# Minibinder contacts on a Burkholderia SGNH/GDSL hydrolase

The starting design is a 92-residue minibinder that lies against a Burkholderia SGNH/GDSL hydrolase family protein, mainly through the binder's fourth and fifth helices. All structures and binding effects described here are computed, not measured.

Target sequence: MMRRPAVDVLVIGDSHVRVFEHAWFQFMLPNVRFAVEYVPGATAIGIINRHSITSAWSRFETALDEIARDLVIVNLGEVDTGYSLWRLVETRGDTMSEIFDRAVNNYCEYIGDLSKRGSVLVLSAPLPTLNDEMARKNRGNAIREQVDATQRQRTELTLQFNARVMAFCAGIGVAYFDSSPFALGANGVVKDSWRRKDLDHHYARWPYARNLAHRLGPLLEDIGRACHRSRQDGTARKPGHEETQ

Starting design: MDKEKIEKLKKFLENKEKITIEDGIEILEIFAEDEDEKVSKLALEILKYAKDYPEFVKNLAILLAEGFVDIGLNKENLEEVRDVLEEFLKNR

Predicted starting complex, target first:
Amino acid sequence: MMRRPAVDVLVIGDSHVRVFEHAWFQFMLPNVRFAVEYVPGATAIGIINRHSITSAWSRFETALDEIARDLVIVNLGEVDTGYSLWRLVETRGDTMSEIFDRAVNNYCEYIGDLSKRGSVLVLSAPLPTLNDEMARKNRGNAIREQVDATQRQRTELTLQFNARVMAFCAGIGVAYFDSSPFALGANGVVKDSWRRKDLDHHYARWPYARNLAHRLGPLLEDIGRACHRSRQDGTARKPGHEETQ
Amino acid sequence: MDKEKIEKLKKFLENKEKITIEDGIEILEIFAEDEDEKVSKLALEILKYAKDYPEFVKNLAILLAEGFVDIGLNKENLEEVRDVLEEFLKNR
């Protein structure tokens, strides 16, 4: 019980995955090594576009090719449901239904591809934290000040997105963790304890990191034990098996 | 905590990876001066270990600074930090 095997985790996503840089992880999961590759502004709708403006696909492919790991954690969707889908409706005349389905389908296609390359855990997209007054006052993110959607509307869309992705993951046997029940207040939006004190659209990292470390701990320990046994047996893998995939 | 001290904590956190052991001590000294006895007593207790366990103390200072700036550390949060300290003492 005092010594736990090392677990290597690659985390990919938008800026919200920086939560894994929080000190809670080193105190609660000292045997887990996180490599965080994030692309600010990365979207679920754009992730399968190898030539996207954010270069998210190519950045994540480089990390997947270069970083050995026991697990990939992926989190996208907040940029879509909190901002970019609303902008597309407002500026291009697309229906929300059409572009929402496209974002879900593109992300699920990407998740399916990831799962063929090893173990994957998908995290729910974070719920919007800025209320309507704070969003109007947020001078540091002018793009989000242009979106005509209330916090409640953005929350409802995010919950629908998360439900669709969770159902897909269940259907293909990919692990999914939904942080929303811990963040969602009784009034249908993020509760104050998960909101940052500054005018910022990320979850407060203290509760988010602590909750993730607590809830993911058993899964990560199980992965660590399985990997430790494989290394001690000397039968971990054969090059031909991976090459024939 | 006054505005000057809050801004100092934020400045440390801008370059969290560059925080030194001495910076960690300075962060804890800021908390040791806090008017809330739960905060100040916890900070002083952590400082007792700075000589023997400087990296642990530094990292716990970072955790406190991040928490205060992020959410303003309430009673439950301070108990969560105390749990970390107690687990450390149990296993040292």

The binder's Phe56, Asn59 and Leu60 gather around target Phe27, while its Leu63 reaches target Ala23, Trp24, Phe27 and Trp206. Binder Asp70 and Glu80 supply polar contacts near Trp206. Every mutation is made in the binder, and each design is compared with the current lead, initially the starting design.

## The aromatic patch and its borders

The Leu63Ala, Gly67Asp, Glu80Asp design is predicted to bind far more weakly than the current lead. It has no reliable placement on the target, so its contacts cannot be read. Alanine removes much of the side chain that spanned the aromatic patch, and Asp67 brings charge close to target Trp206. Asp80 may be too short to retain the salt bridge to target Arg210 and the hydrogen bond to Trp206.

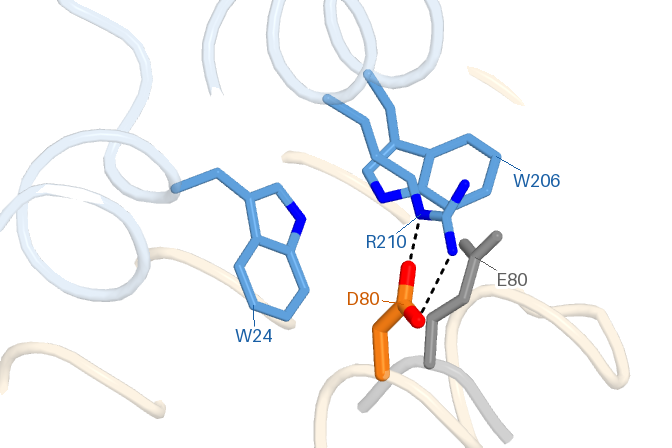
Glu80Asp beside target Trp24, Trp206 and Arg210, with the old side chain gray, the new one orange and target residues blue. Dashes in these pictures mark polar contacts in a single prediction; some don't hold up in repeat predictions, and the text doesn't count them.

With Lys16His, Phe56Met and Asn59Asp in place, predicted binding falls sharply, and the model finds no dependable pose. Lys16, in a binder loop, only grazes target Glu21 and His22, whereas Phe56 and Asn59 both rest against target Phe27. Losing an aromatic neighbor and gaining a charge could each disfavor contact with that ring.

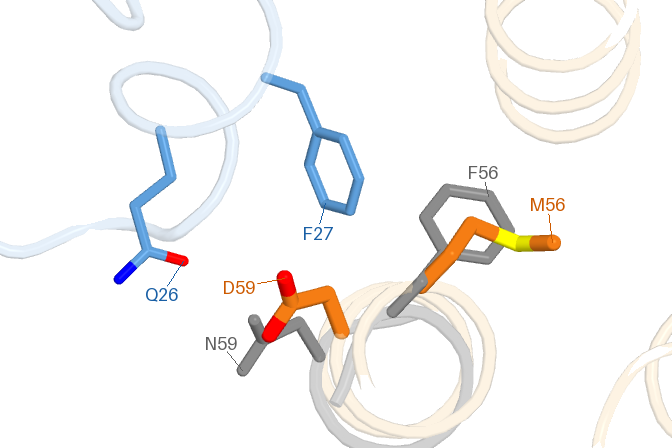
Asn59Asp and Phe56Met with target Gln26 and Phe27.

Calculations indicate that Asn59Asp, Leu63Phe and Glu80Leu together strongly disfavor complex formation. The binder's position is again unresolved. Charge is placed beside target Phe27, a rigid ring replaces the central leucine, and Leu80 can make neither of the glutamate's polar bonds. Their separate costs are unknown.

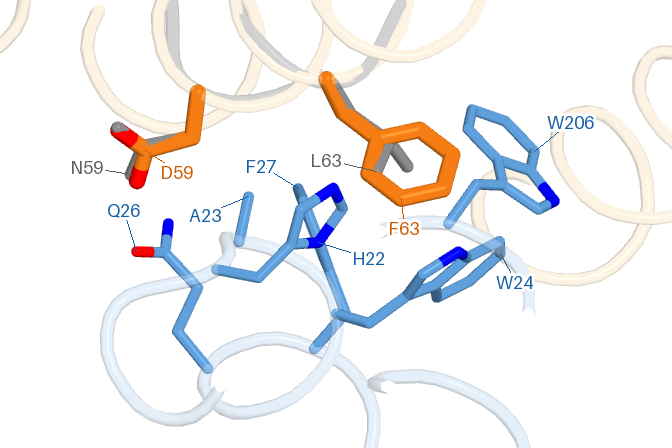
Leu63Phe and Asn59Asp, laid onto the earlier pose, with target Ala23, Trp24, Phe27 and Trp206.

## Helix 4, helix 5 and the connecting loop

In the presence of Glu66Gln and Val69Asp, modelled binding appears greatly diminished, with no trustworthy pose. On helix 4, Glu66 lies against target His22, and glutamine keeps its size while removing its charge. Val69 has no persistent target contact, so aspartate might act by unsettling the binder's own helix, although the contacts do not establish this.

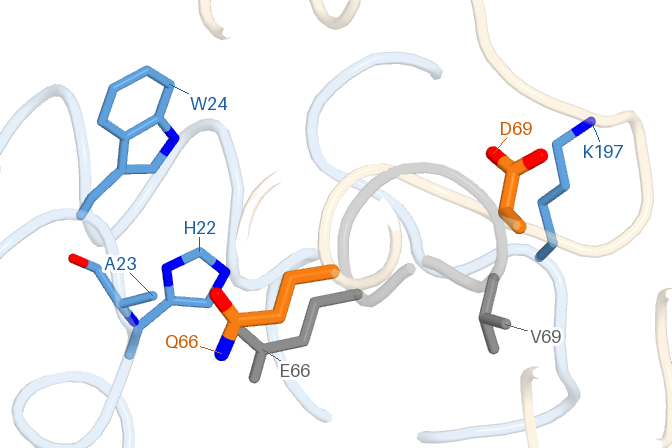
Glu66Gln and Val69Asp, laid onto the earlier pose, with target His22, Ala23, Trp24 and Lys197.

The Glu86Asp design is set against the current lead, and its predicted binding is about the same. Neither side chain at this helix 5 position keeps contact with the target, which probably explains why shortening it matters little. The mutation is not retained.

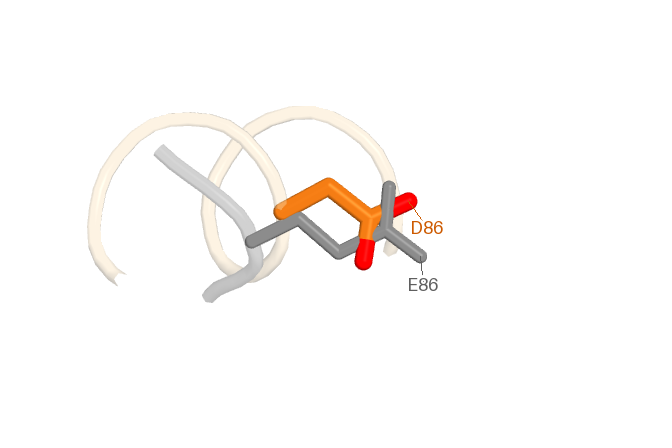
Glu86Asp, with no target residue close enough to be drawn.

With Asp70Ala and Glu80Gln in place, predicted binding drops steeply, and no clear pose emerges. In the current lead, Asp70 hydrogen-bonds to the backbone of target Arg205 and Trp206, which alanine's side chain cannot do. Gln80 can still form hydrogen bonds but lacks the charge for a salt bridge to target Arg210. Either loss could contribute.

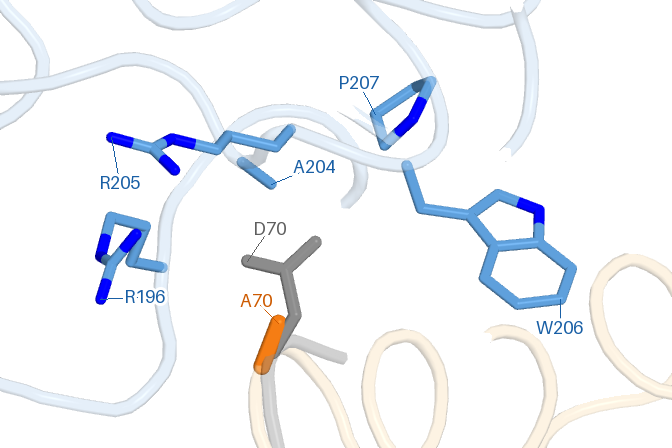
Asp70Ala, laid onto the earlier pose, with target Arg196, Ala204, Arg205 and Trp206.

Calculations indicate that Leu63Arg, Gly67Ile and Gly72Ala heavily disfavor the complex. Its geometry is uncertain. Arginine introduces charge into the hydrophobic center, and isoleucine adds bulk where glycine just brushes target Trp206. Ala72 may restrict a binder loop that passes close to target Lys197.

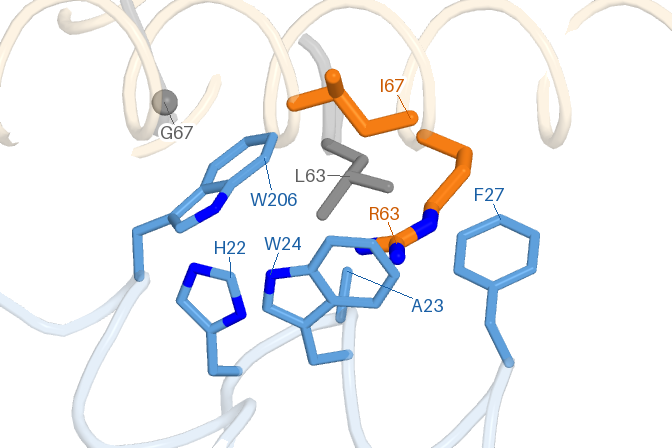
Leu63Arg and Gly67Ile, laid onto the earlier pose, with target Ala23, Trp24, Phe27 and Trp206.

In the presence of Gly67Phe and Asp70Ser, predicted binding appears much reduced, and the binder cannot be placed with confidence. Serine is shorter than aspartate and uncharged, so it may hold the target backbone at Arg205 and Trp206 less well. Position 67 may have little room beside Trp206, which would fit all three replacements tried there, though none is tested alone.

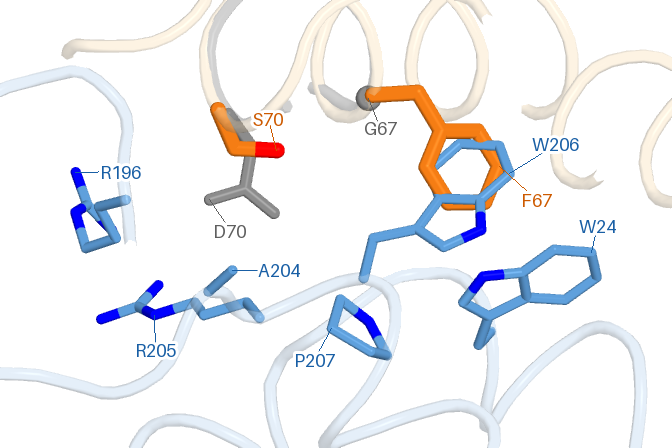
Asp70Ser and Gly67Phe, laid onto the earlier pose, with target Trp24, Arg205 and Trp206.

The Glu66Trp, Leu73Lys design is predicted to be far inferior to the current lead. It too lacks a credible pose. Tryptophan may crowd the site beside target His22, while lysine replaces a hydrophobic loop contact with target Trp206 and adds positive charge near an arginine-rich surface.

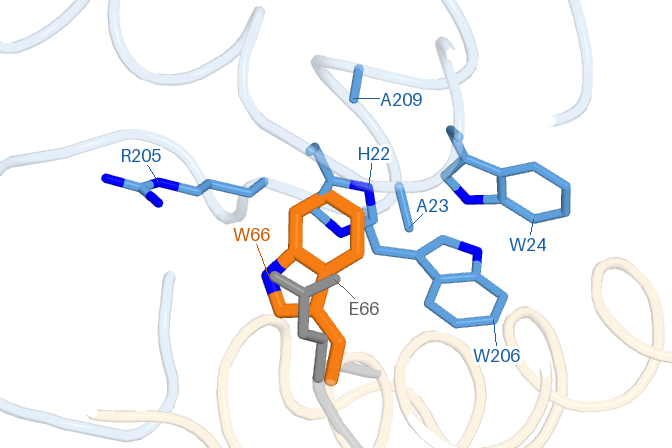
Glu66Trp, laid onto the earlier pose, with target His22, Ala23, Arg205 and Trp206.

## Around target Phe27, His22 and Trp206

With Asn59Thr, Leu60Val and Glu66Asp in place, computed binding falls a long way. The binder adopts a different pose. Thr59 touches target Ala23 as well as Phe27, the shorter Val60 loses Phe27, and Asp66 trades target His22 for a salt bridge to Arg205. Threonine and valine are β-branched and suit helices less well, which may contribute to the shift.

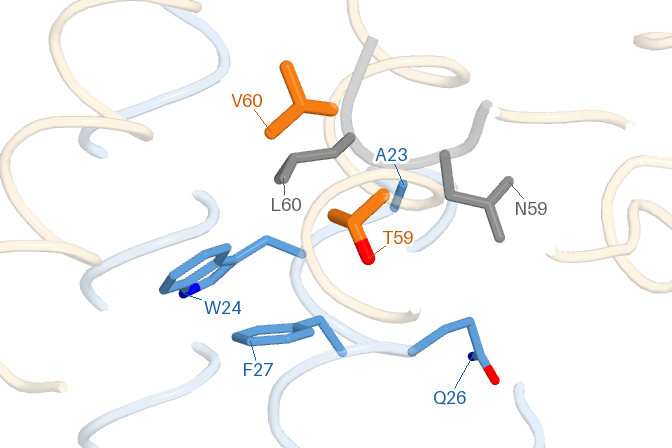
Asn59Thr and Leu60Val with target Ala23, Trp24, Gln26 and Phe27.

Calculations indicate that Glu66Gln, Ile71Gly and Asn77Gln favor complex formation, and this design becomes the current lead. Gln66 keeps target His22 and adds Ala23. Gly71 gives up the isoleucine's contact with target Trp206 and only skims Lys197, while Gln77 stays against Trp206. Binder Asp70 gains a salt bridge to target Arg205 but loses its contact with Ala204 and its hydrogen bond to the Arg205 backbone, and binder Leu63 loses Phe27. No single mutation can be credited. Glu66Gln is evidently acceptable here, however, which casts suspicion on Val69Asp in the earlier pairing.

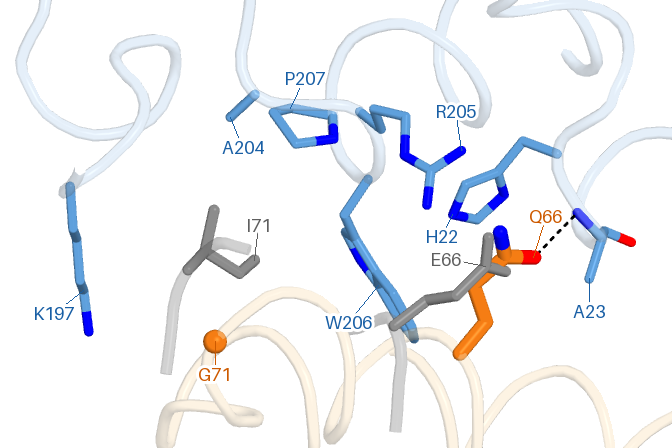
Glu66Gln and Ile71Gly with target His22, Ala23, Lys197, Arg205 and Trp206.

## The loop facing target Glu21

In the presence of Lys16Tyr, Phe56Thr and Leu73Asn, predicted binding appears severely diminished, leaving no reliable pose. In the current lead, Lys16 hydrogen-bonds to the backbone of target Glu21, Phe56 meets target Phe27, and Leu73 meets target Trp206. Tyrosine puts a bulky ring in the loop, and the other two mutations turn hydrophobic partners into small polar residues, plausibly uncovering both target rings.

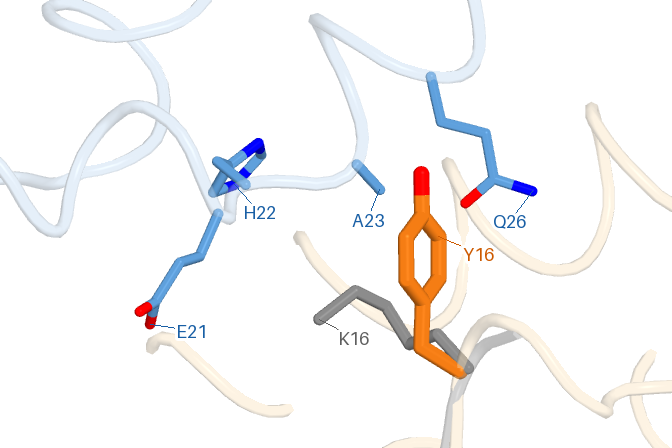
Lys16Tyr, laid onto the earlier pose, with target Glu21, His22, Ala23 and Gln26.

The Lys16Val design is set against the current lead, and its predicted binding is superior, so the mutation is carried forward. Valine forfeits the backbone hydrogen bond and makes only slight contact with target Glu21. Elsewhere, binder Ile62 meets target Ala23, Leu63 regains Phe27, and Asp70 adds a salt bridge to Arg196. The benefit may therefore come from a smaller side chain letting helix 4 settle more closely.

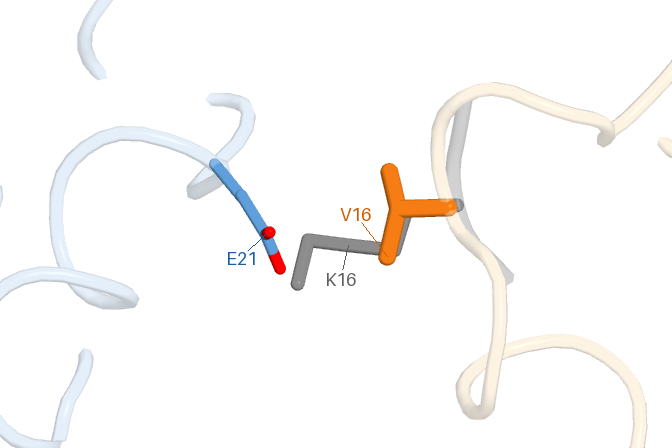
Lys16Val beside target Glu21, with the old binder laid onto the new pose.

## The arginine edge and the ends of the aromatic patch

With Asp70Glu and Val84Leu in place, predicted binding rises, and both mutations pass into the current lead. Glu70 retains the salt bridge to target Arg196, its contact with Arg205 and the hydrogen bond to the Arg205 backbone, which the lead had recovered. It now also lies along Arg196, but loses the salt bridge to Arg205. Leu84 contacts target Trp24 and Phe27, as valine did. Each side chain gains a carbon and may fill its site better, though their contributions are not separated.

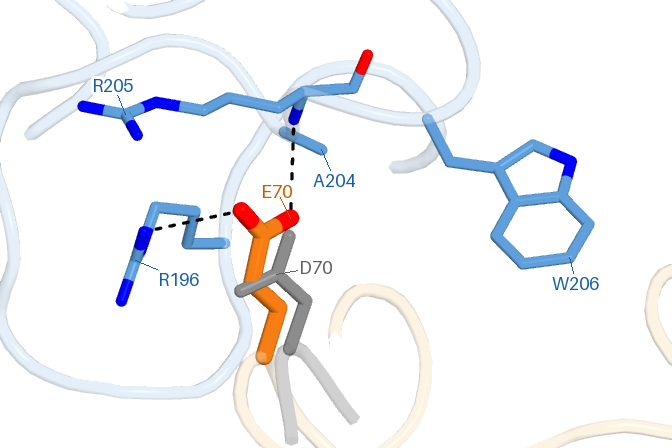
Asp70Glu with target Arg196, Ala204, Arg205 and Trp206.

## Helix 4 and the target backbone near His22

Calculations indicate that Gln66Ile strongly disfavors complex formation. In the current lead, Gln66 touches target His22 and hydrogen-bonds to the backbone of Glu21 and Ala23. Isoleucine keeps His22 and reaches target Arg205, but cannot make those bonds. Binder Leu63 also loses Ala23, and a renewed salt bridge from binder Glu70 to Arg205 does not compensate. This single mutation suggests that the amide's hydrogen bonds matter more than added nonpolar contact.

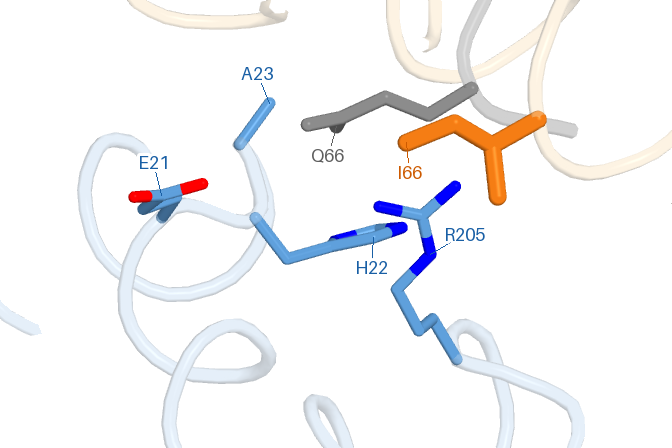
Gln66Ile with target Glu21, His22, Ala23 and Arg205.

In the presence of Leu60Val, Gln66Glu and Gln77Asn, modelled binding appears far weaker, with no well-defined pose. The residues facing target Phe27 and Trp206 are both shortened. Glu66 cannot donate a side-chain hydrogen bond as glutamine can, and it returns negative charge to the vicinity of target Glu21. The three effects cannot be disentangled.

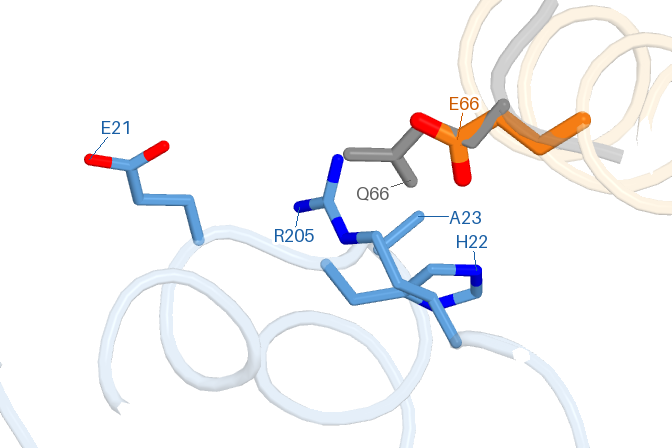
Gln66Glu with target Glu21, His22, Ala23 and Arg205.

## The assembled interface

The best design overall carries Lys16Val, Glu66Gln, Asp70Glu, Ile71Gly, Asn77Gln and Val84Leu. It is predicted to bind far better than the starting design, and its interface is modelled with confidence.

Final design: MDKEKIEKLKKFLENVEKITIEDGIEILEIFAEDEDEKVSKLALEILKYAKDYPEFVKNLAILLAQGFVEGGLNKEQLEEVRDLLEEFLKNR

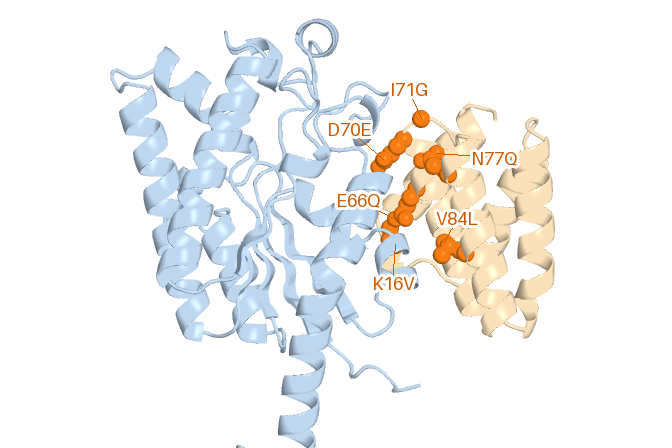
The whole final complex, with the target pale blue, the binder pale orange and side chains that differ from the start as orange spheres.

The predictions favor largely hydrophobic cover for target Ala23, Trp24, Phe27 and Trp206. Binder Leu63 spans this patch, supported by Phe56, Leu60, Ile62, Val81 and Leu84, with the neutral amides Asn59 and Gln77 at its margins.

Around the patch, they favor glutamine at binder position 66 for the target backbone at Glu21 and Ala23, an acid at 70 for Arg196 and Arg205, and glutamate at 80 for Trp206 and Arg210. Valine is preferred to lysine at binder position 16, facing Glu21.

The clearest substitution to avoid is isoleucine at 66. Predictions for combined mutations also argue, less specifically, against shrinking or charging the residues over the aromatic patch, enlarging Gly67, placing aspartate at 69, and removing the acids at 70 and 80.